A phenylalanine sits near the middle of this binding site. It lies on a target helix and presents a broad, greasy aromatic ring, with charged and polar residues around it. The target is the UPF0102 protein CR982_06325, from Bacteria, and the binder is a minibinder of 86 residues. Everything said here about structure and binding is computed, and none of it has been measured.

The target sequence: MDSRALGNIGETKASKYLEAKGFIIVERNYHYSRFSEIDIIAKKGDTYVFVEVKSDFKGNFGDPLLWINNRKIRNISKAAFAYIHKKKINNYNFRFDVITITKVENDFKINHIENSFEPIL
The starting binder: GPTLKEVYEQILSVVAETEREQGGPEKASGPILAKALKEYFSKKSDPLSKEVVEQLNRIQSYPEEEQAIYVAILPFIWKRRVQKAQ

Folding the sequences together gives this model.
Amino acid sequence: MDSRALGNIGETKASKYLEAKGFIIVERNYHYSRFSEIDIIAKKGDTYVFVEVKSDFKGNFGDPLLWINNRKIRNISKAAFAYIHKKKINNYNFRFDVITITKVENDFKINHIENSFEPIL
Amino acid sequence: GPTLKEVYEQILSVVAETEREQGGPEKASGPILAKALKEYFSKKSDPLSKEVVEQLNRIQSYPEEEQAIYVAILPFIWKRRVQKAQ
């Protein structure tokens, strides 16, 4: 199974989900550095939302924090801070969300966990 | 000790004063701002000021060219905490 193709499907489904919920997709696959990247940057009202997308095709329905560690949080935080600094959007609120996409038979279930983690400086 | 809002305002005040001393915002590098903030808050013993110092210690552990990113975000992190407390 091509994990890159599955990741692209997951991000596209997450983007459509967010748009249907009234978010504006600002950017996808933002790369600050090799290890510091953000899957989706979205905006709703006065808030920028930095979204990590995880496709769970093996039915791992547990707490998303079971797969995300402090190193991953720090890398995502660094990318988000660089983005905020570069775009001069310091007047906006921001948060970090996780979207998990689980394949169930012939369909996909989307779970949107708002304010999933706090950034690490 | 100070409230969350007072700490936020102290961070803003130190940044503004340091920028003025350096000749404008573009002249106040990340390392200069981090040093000034750390000097100010290190003189205080309350838990919130100690938290700021620990954040600045972490910021100073990053390469100098990246410190501007973290220093610029520091007031924003505290503003967020003030908003959540209300």
């Amino acid at each position: 199974m091509d994990s890159r193709a599955l990741g692209n499907i997951g991000e596209t489904k997450a983007s459509k989900y967010l748009e249907a919920k009234g978010f504006i997709i600002v950017e996808r696959n933002y790369h600050y550095s090799r290890f510091s990247e953000i899957d989706i940057i979205a905006k709703k009202g006065d808030t920028y939302v930095f979204v990590e997308v995880k496709s769970d095709f093996k039915g791992n329905f547990g707490d998303p924090l079971l797969w995300i560690n402090n190193r991953k949080i720090r890398n995502i935080s660094k990318a988000a801070f660089a983005y905020i600094h570069k775009k001069k959007i310091n007047n906006y609120n921001f948060r970090f969300d996780v979207i998990t996409i689980t394949k169930v038979e012939n369909d996909f279930k989307i779970n949107h966990i708002e304010n999933s983690f706090e950034p690490i400086l | 000790g100070p409230t969350l809002k007072e700490v936020y305002e102290q961070i803003l005040s130190v940044v503004a004063e340091t920028e003025r001393e350096q000749g404008g915002p573009e002249k106040a590098s990340g390392p200069i701002l981090a040093k000034a903030l750390k000097e100010y808050f290190s003189k205080k013993s309350d838990p919130l000021s100690k938290e700021v110092v620990e954040q600045l210690n972490r910021i100073q552990s990053y390469p100098e060219e990246e410190q501007a990113i973290y220093v610029a975000i520091l007031p924003f992190i505290w503003k967020r905490r003030v908003q959540k407390a209300q």

The phenylalanine is Phe81. On the same target helix lie Arg74, Ser77, Lys78, Ala82, Ile84 and His85. Beside it are Tyr32, Asn93 and Phe94 on strands, and a loop carrying Asn115, Glu118, Pro119, Ile120 and Leu121, the last residue of the chain shown. The binder meets this surface mostly with its fourth helix. Ile69, Tyr70 and Ile73 lie against Phe81, Phe76 reaches Phe94, Glu66 pairs with Lys78, and Arg80 and Lys84 both pair with Glu118. From the third helix, Gln55 and Arg58 touch Leu121. This starting design is the first incumbent, and each candidate is compared with the incumbent of its moment.

Here glutamine 55 to lysine, phenylalanine 76 to methionine and isoleucine 77 to threonine are examined together. Binding to the target is predicted to be about unaffected by them. Gln55 touches target Leu121, and Lys55 loses that contact. Met76 keeps Asn90 and Phe94 and adds Ile84, while Thr77 sits against Phe81 and Phe94. Perhaps the losses and gains offset each other, but the three effects cannot be separated. The starting design remains the incumbent.

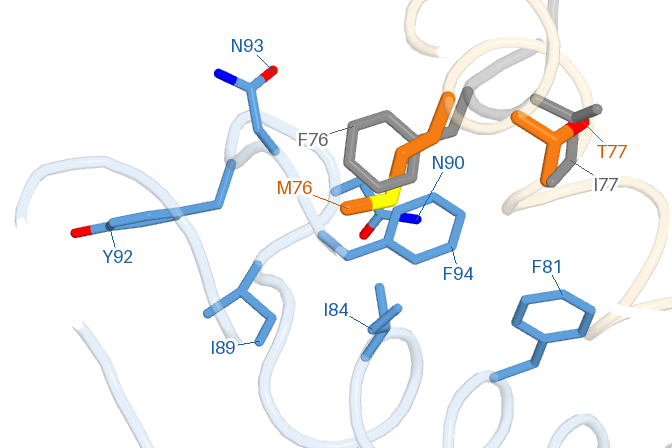
Phenylalanine 76 to methionine and isoleucine 77 to threonine, with the old side chains in gray, the new ones in orange and target residues, including Phe81, Ile84 and Phe94, in blue. The close-ups each come from a single predicted structure, whose polar contacts are dashed; the text follows the consensus of the predictions, so the two can differ.

In this model, arginine 58 to asparagine, on the third helix, appears to leave the binder worse at binding the target. Arg58 lies along target Leu121 and hydrogen-bonds to its backbone. Asn58 makes only marginal contact there, and the hydrogen bond from the binder's Tyr62 to the same backbone disappears too. A likely reason is that the short, polar asparagine replaces neither the reach nor the hydrogen bond of arginine. The incumbent is unchanged.

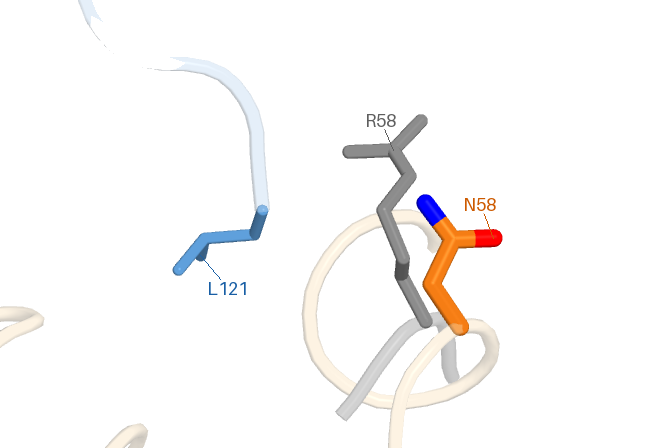
Arginine 58 to asparagine, beside target Leu121.

Against the incumbent, arginine 20 to lysine is predicted to give an equally good binder. Residue 20 is on the first helix and touches no target residue in either form. The swap also keeps the positive charge, so little change would be expected. The starting design still stands.

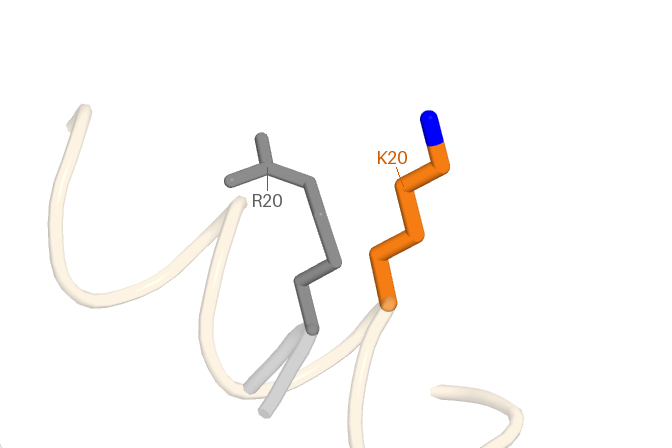
Arginine 20 to lysine, with no target residue close enough to be drawn.

Here alanine 72 to leucine, on the fourth helix, is examined. Binding to the target is predicted to be enhanced by it. Ala72 only grazes target His85 and Asn90, whereas Leu72 rests against Phe81 and His85. The larger nonpolar side chain probably covers more of the greasy surface around Phe81. This candidate becomes the incumbent, so Leu72 is carried forward.

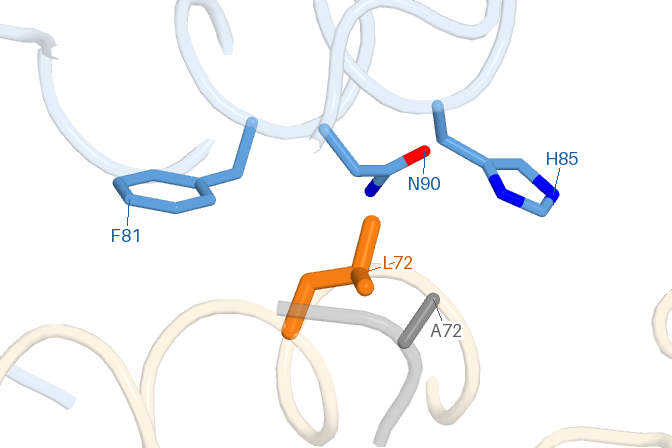
Alanine 72 to leucine, near target Phe81, His85 and Asn90.

In this model, glutamate 66 to proline appears to leave the binder much worse at binding the target. Glu66, on the fourth helix, forms a salt bridge with target Lys78. Proline has no charge to offer, and the model no longer settles on a reliable placement for the variant. Proline also tends to disrupt helices, which may matter here because this helix carries most of the interface. The incumbent with Leu72 stays.

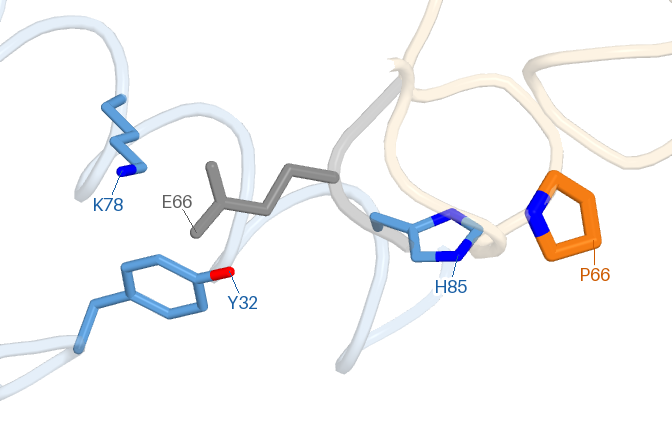
Glutamate 66 to proline, laid onto the earlier design's pose, near target Tyr32, Lys78 and His85.

Against the incumbent, arginine 80 to glutamate is predicted to give a poorer binder. Arg80 lies against target Glu118 and forms a salt bridge with it. Glu80 puts a second negative charge close to Glu118, so attraction probably gives way to repulsion. The incumbent is kept.

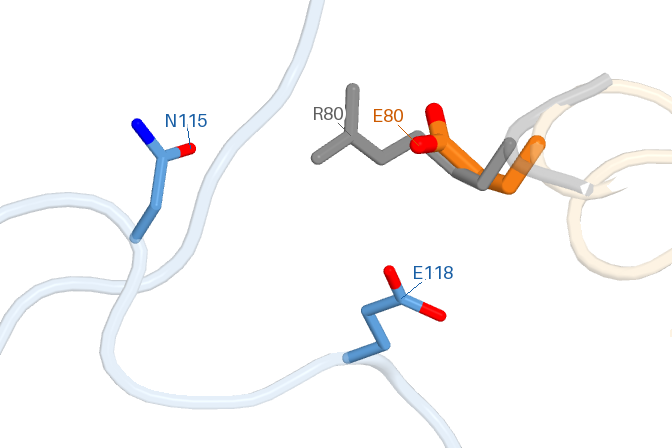
Arginine 80 to glutamate, near target Asn115 and Glu118.

Here isoleucine 73 to tryptophan, on the fourth helix, is examined. Binding to the target is predicted to be strongly diminished by it. Ile73 touches target Ser77, Phe81 and Leu121. Trp73 keeps Phe81 and picks up Ile84 and Phe94, but loses Ser77 and Leu121. The bulky ring system is probably too large for this position, even though its neighbors are largely nonpolar. Ile73 stays in the incumbent.

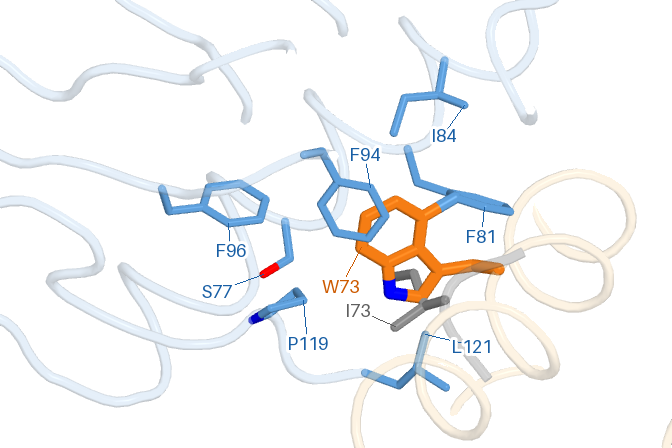
Isoleucine 73 to tryptophan, among target residues including Phe81, Ile84, Phe94 and Leu121.

In this model, isoleucine 73 to leucine appears to leave the binder better at binding the target. Leu73 keeps the contacts of Ile73 with target Phe81 and Leu121, and exchanges Ser77 for Pro119. Its nonpolar side chain thus trades a polar neighbor for a nonpolar one, which may be what helps. The candidate becomes the incumbent, now carrying Leu72 and Leu73.

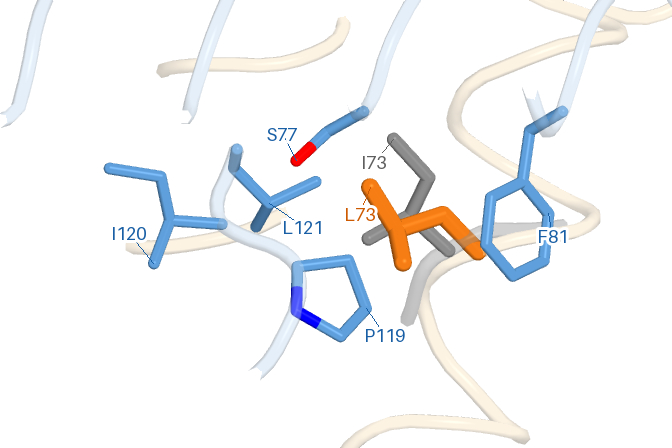
Isoleucine 73 to leucine, near target Ser77, Phe81, Pro119, Ile120 and Leu121.

Against the incumbent, lysine 84 to arginine is predicted to give a much poorer binder. Lys84, toward the end of the fourth helix, lies against target Glu118 and forms a salt bridge with it, and Arg84 does both as well. The charge is the same, and the only contact lost is that of the binder's Ala68 with target His85. These contacts do not explain so large a drop. Lys84 is retained.

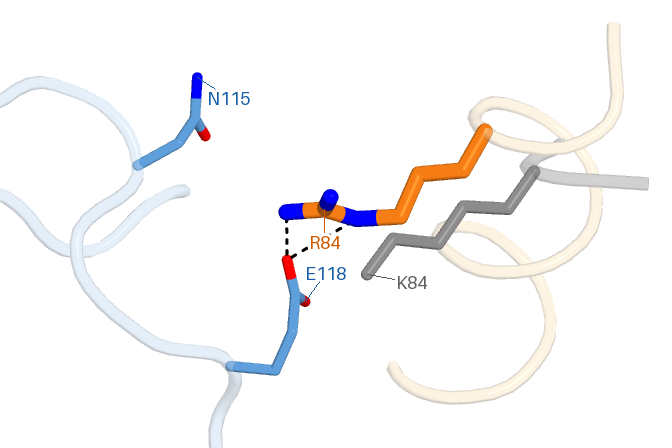
Lysine 84 to arginine, near target Asn115 and Glu118.

Here isoleucine 77 to methionine is examined. Binding to the target is predicted to be strongly diminished by it. Both Ile77 and Met77 lie against target Leu121, and both are nonpolar. Again the only contact lost is between the binder's Ala68 and target His85, and the contacts leave the size of the effect unexplained. Ile77 stays.

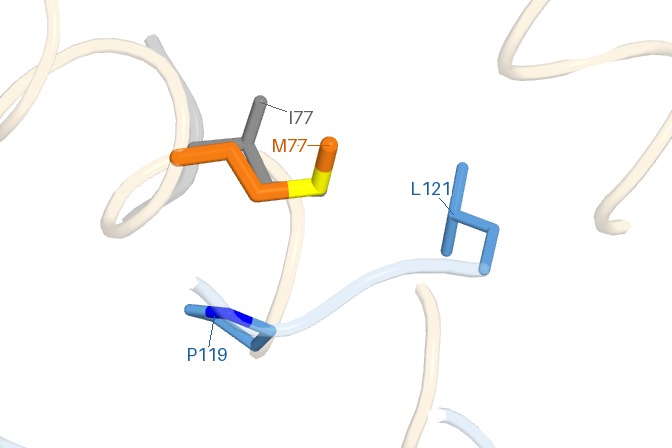
Isoleucine 77 to methionine, near target Pro119 and Leu121.

In this model, glutamine 22 to alanine, leucine 33 to isoleucine and phenylalanine 76 to histidine together appear to leave the binder better at binding the target. Residues 22 and 33, on the first and second helices, touch no target residue before or after. His76 keeps all three neighbors of Phe76: target Phe81, Phe94 and Pro119. Elsewhere, the binder's Lys79 gains a hydrogen bond to target Asn93, while Leu72 loses Phe81. The contacts do not show which substitution is responsible. All three enter the new incumbent.

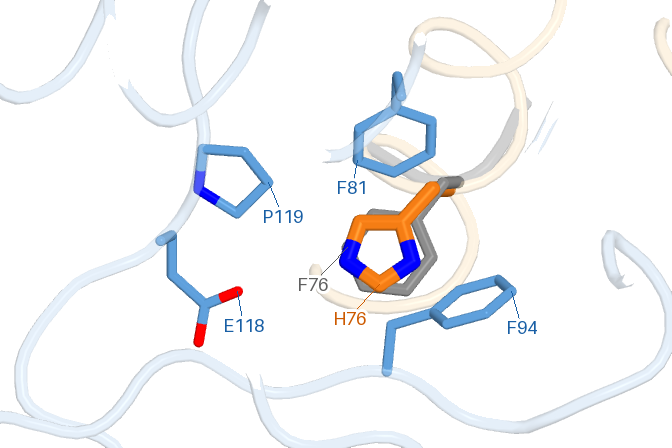
Phenylalanine 76 to histidine, near target Phe81, Phe94, Glu118 and Pro119.

Against the incumbent, leucine 73 to methionine is predicted to give a binder of about the same quality. Met73 keeps target Phe81, Pro119 and Leu121 and adds Ser77, while the binder's Glu66 loses its contact with Lys78. Methionine is nonpolar and close to leucine in size, which probably explains the small difference. Leu73 stays.

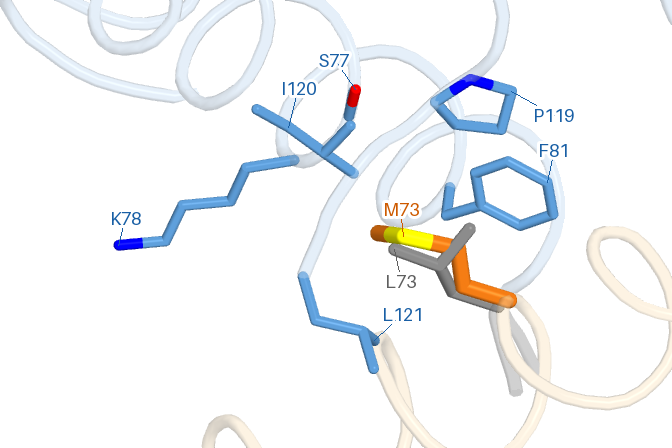
Leucine 73 to methionine, among target residues including Ser77, Phe81, Pro119 and Leu121.

Here glutamate 64 to lysine and leucine 73 to isoleucine are examined together. Binding to the target is predicted to be diminished by them. Residue 64, near the start of the fourth helix, has no target contact in either form. Ile73 keeps target Phe81, Pro119 and Leu121 and adds Ser77, but contacts fade elsewhere: Glu66 with Lys78, Ala68 with His85 and Leu72 with Ile84. Those losses may contribute, though the pair cannot be untangled. The incumbent holds.

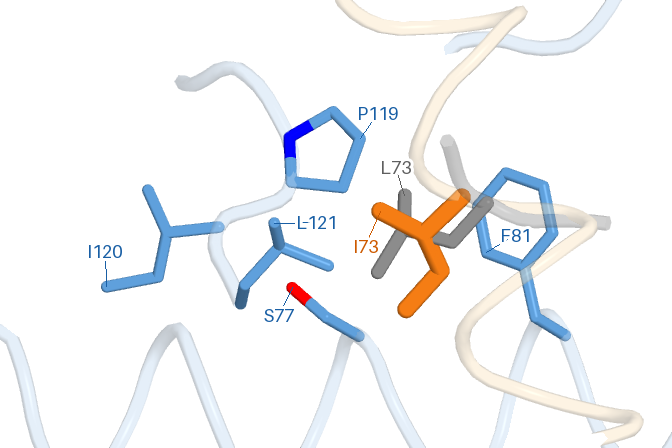
Leucine 73 to isoleucine, near target Ser77, Phe81, Pro119, Ile120 and Leu121.

In this model, arginine 58 to valine and proline 75 to glutamine together appear to leave the binder better at binding the target. Arg58 hydrogen-bonds to the backbone of target Leu121 and lies along it, but also sits close to Arg74, a like charge. Val58 gives up the hydrogen bond and just brushes Leu121. Residue 75 touches no target residue. Relief from the charge clash may help, but asparagine 58 would offer that too and was predicted to be worse, so charge alone is not enough. Valine, unlike asparagine, is nonpolar, as is Leu121. Both substitutions are carried forward.

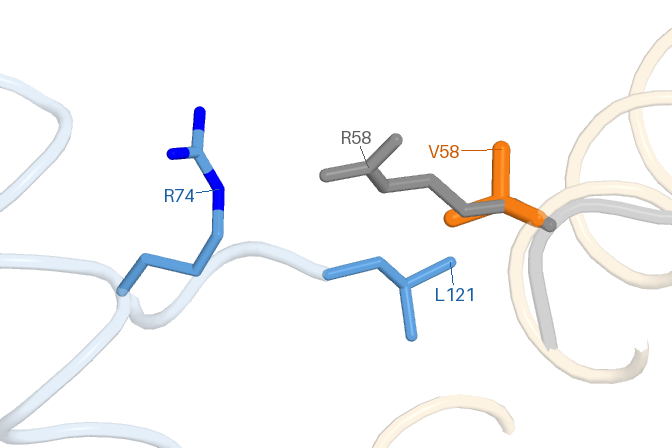
Arginine 58 to valine, near target Arg74 and Leu121.

Against the incumbent, serine 45 to aspartate, valine 58 to arginine and leucine 73 to isoleucine are together predicted to give a binder of about the same quality. Residue 45 is in a loop away from the target. Arg58 recovers its hydrogen bond and contact with target Leu121, along with the nearby like charge of Arg74. Ile73 gives up Pro119 for Ser77. Gains and costs may balance, but the separate effects are unknown. The incumbent keeps Val58 and Leu73.

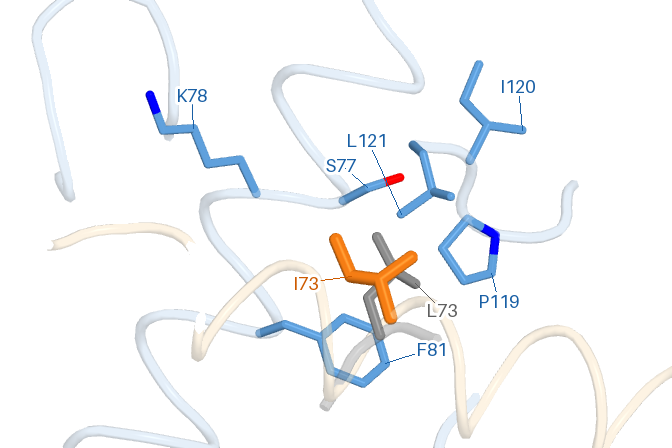
Leucine 73 to isoleucine, among target residues including Ser77, Lys78, Phe81, Pro119 and Leu121.

Here isoleucine 69 to methionine is examined. Binding to the target is predicted to be about unaffected by it. Ile69 touches target Tyr32, Phe81 and Ala82. Met69 keeps all three and adds Lys78 and His85, while the binder's Tyr70 loses Lys78. Both side chains are nonpolar, which probably lets either serve. Ile69 remains.

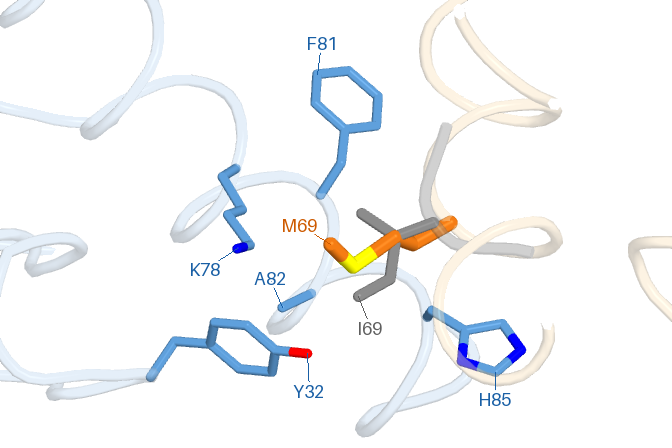
Isoleucine 69 to methionine, near target Tyr32, Lys78, Phe81, Ala82 and His85.

In this model, tyrosine 70 to glutamine and leucine 73 to isoleucine together appear to leave the binder about as good at binding the target. Tyr70 lies against target Lys78 and Leu121, and Gln70 makes only slight contact with them. Meanwhile the binder's Tyr62 gains Leu121, and Glu66 and Ile69 gain Lys78. These new contacts may make up for the lost ring, though the two substitutions are not separated. The incumbent is unchanged.

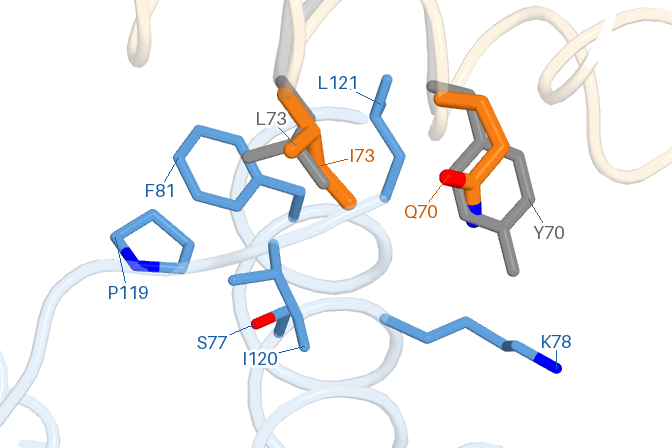
Tyrosine 70 to glutamine and leucine 73 to isoleucine, among target residues including Lys78, Phe81, Pro119 and Leu121.

Against the incumbent, serine 45 to aspartate, leucine 73 to isoleucine and histidine 76 to phenylalanine are together predicted to give a binder of about the same quality. Phe76 keeps the three neighbors of His76, target Phe81, Phe94 and Pro119, perhaps because both side chains are aromatic. The binder's Lys79 loses its hydrogen bond to Asn93, and Ile77 its contact with Leu121. No single effect can be assigned, and the incumbent stays.

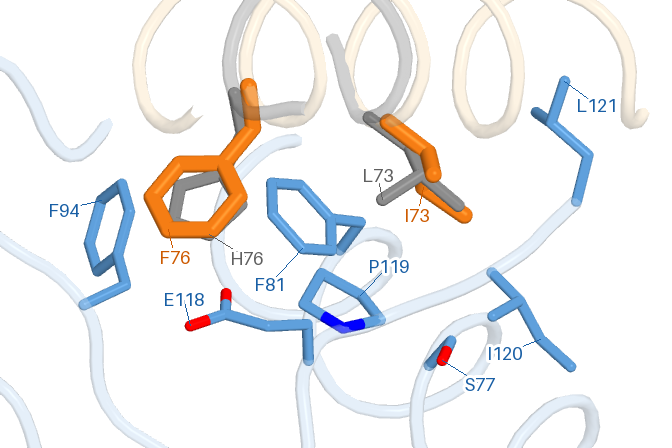
Leucine 73 to isoleucine and histidine 76 to phenylalanine, among target residues including Phe81, Phe94, Pro119 and Leu121.

The incumbent at this point is the overall best. It is the candidate that introduced Val58 and Gln75, and it also carries Ala22, Ile33, Leu72, Leu73 and His76. It is predicted to bind far better than the starting design, through an interface modelled with confidence.

The best design: GPTLKEVYEQILSVVAETEREAGGPEKASGPIIAKALKEYFSKKSDPLSKEVVEQLNVIQSYPEEEQAIYVLLLQHIWKRRVQKAQ

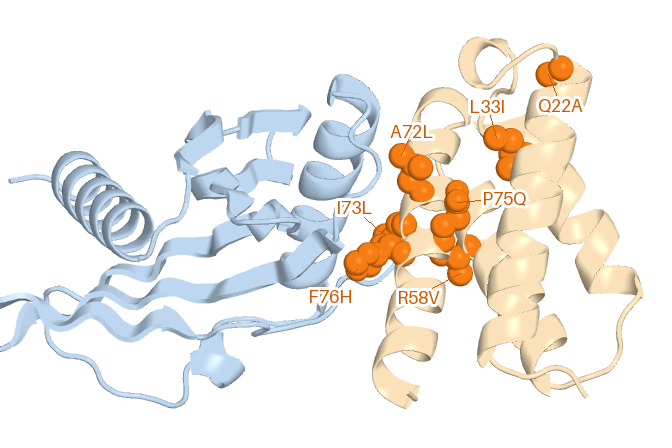
The whole complex of the best design, with the target in pale blue, the binder in pale orange and the side chains that differ from the start as orange spheres.

What this target wants, as far as the predictions go, is a well-formed fourth helix with a nonpolar stripe facing Phe81 and charges placed to match at either side. At position 72 the predictions favor leucine over alanine. Position 73 favors a nonpolar side chain of middling size: leucine is predicted to beat isoleucine when tested alone, methionine matches it, and tryptophan should be avoided. Later returns to isoleucine came mixed with other substitutions and mostly made little difference, so that preference is modest. Position 69 accepts isoleucine or methionine.

At position 76, histidine and phenylalanine both keep the contacts with Phe81, Phe94 and Pro119, and neither has been shown alone to be better. Position 77 is best left as isoleucine, since methionine alone is predicted to be much worse, for reasons the contacts do not reveal. Threonine there was tolerated only in a mixed candidate.

The charges matter as well. Glu118 calls for positive partners: position 80 should not be made acidic, and position 84 favors lysine over arginine, although both pair with Glu118. Position 66 suits glutamate, facing Lys78 and Tyr32, and proline there should be avoided. Near Leu121, position 58 disfavors asparagine. Valine and arginine both remain plausible there, because each was compared only alongside other substitutions.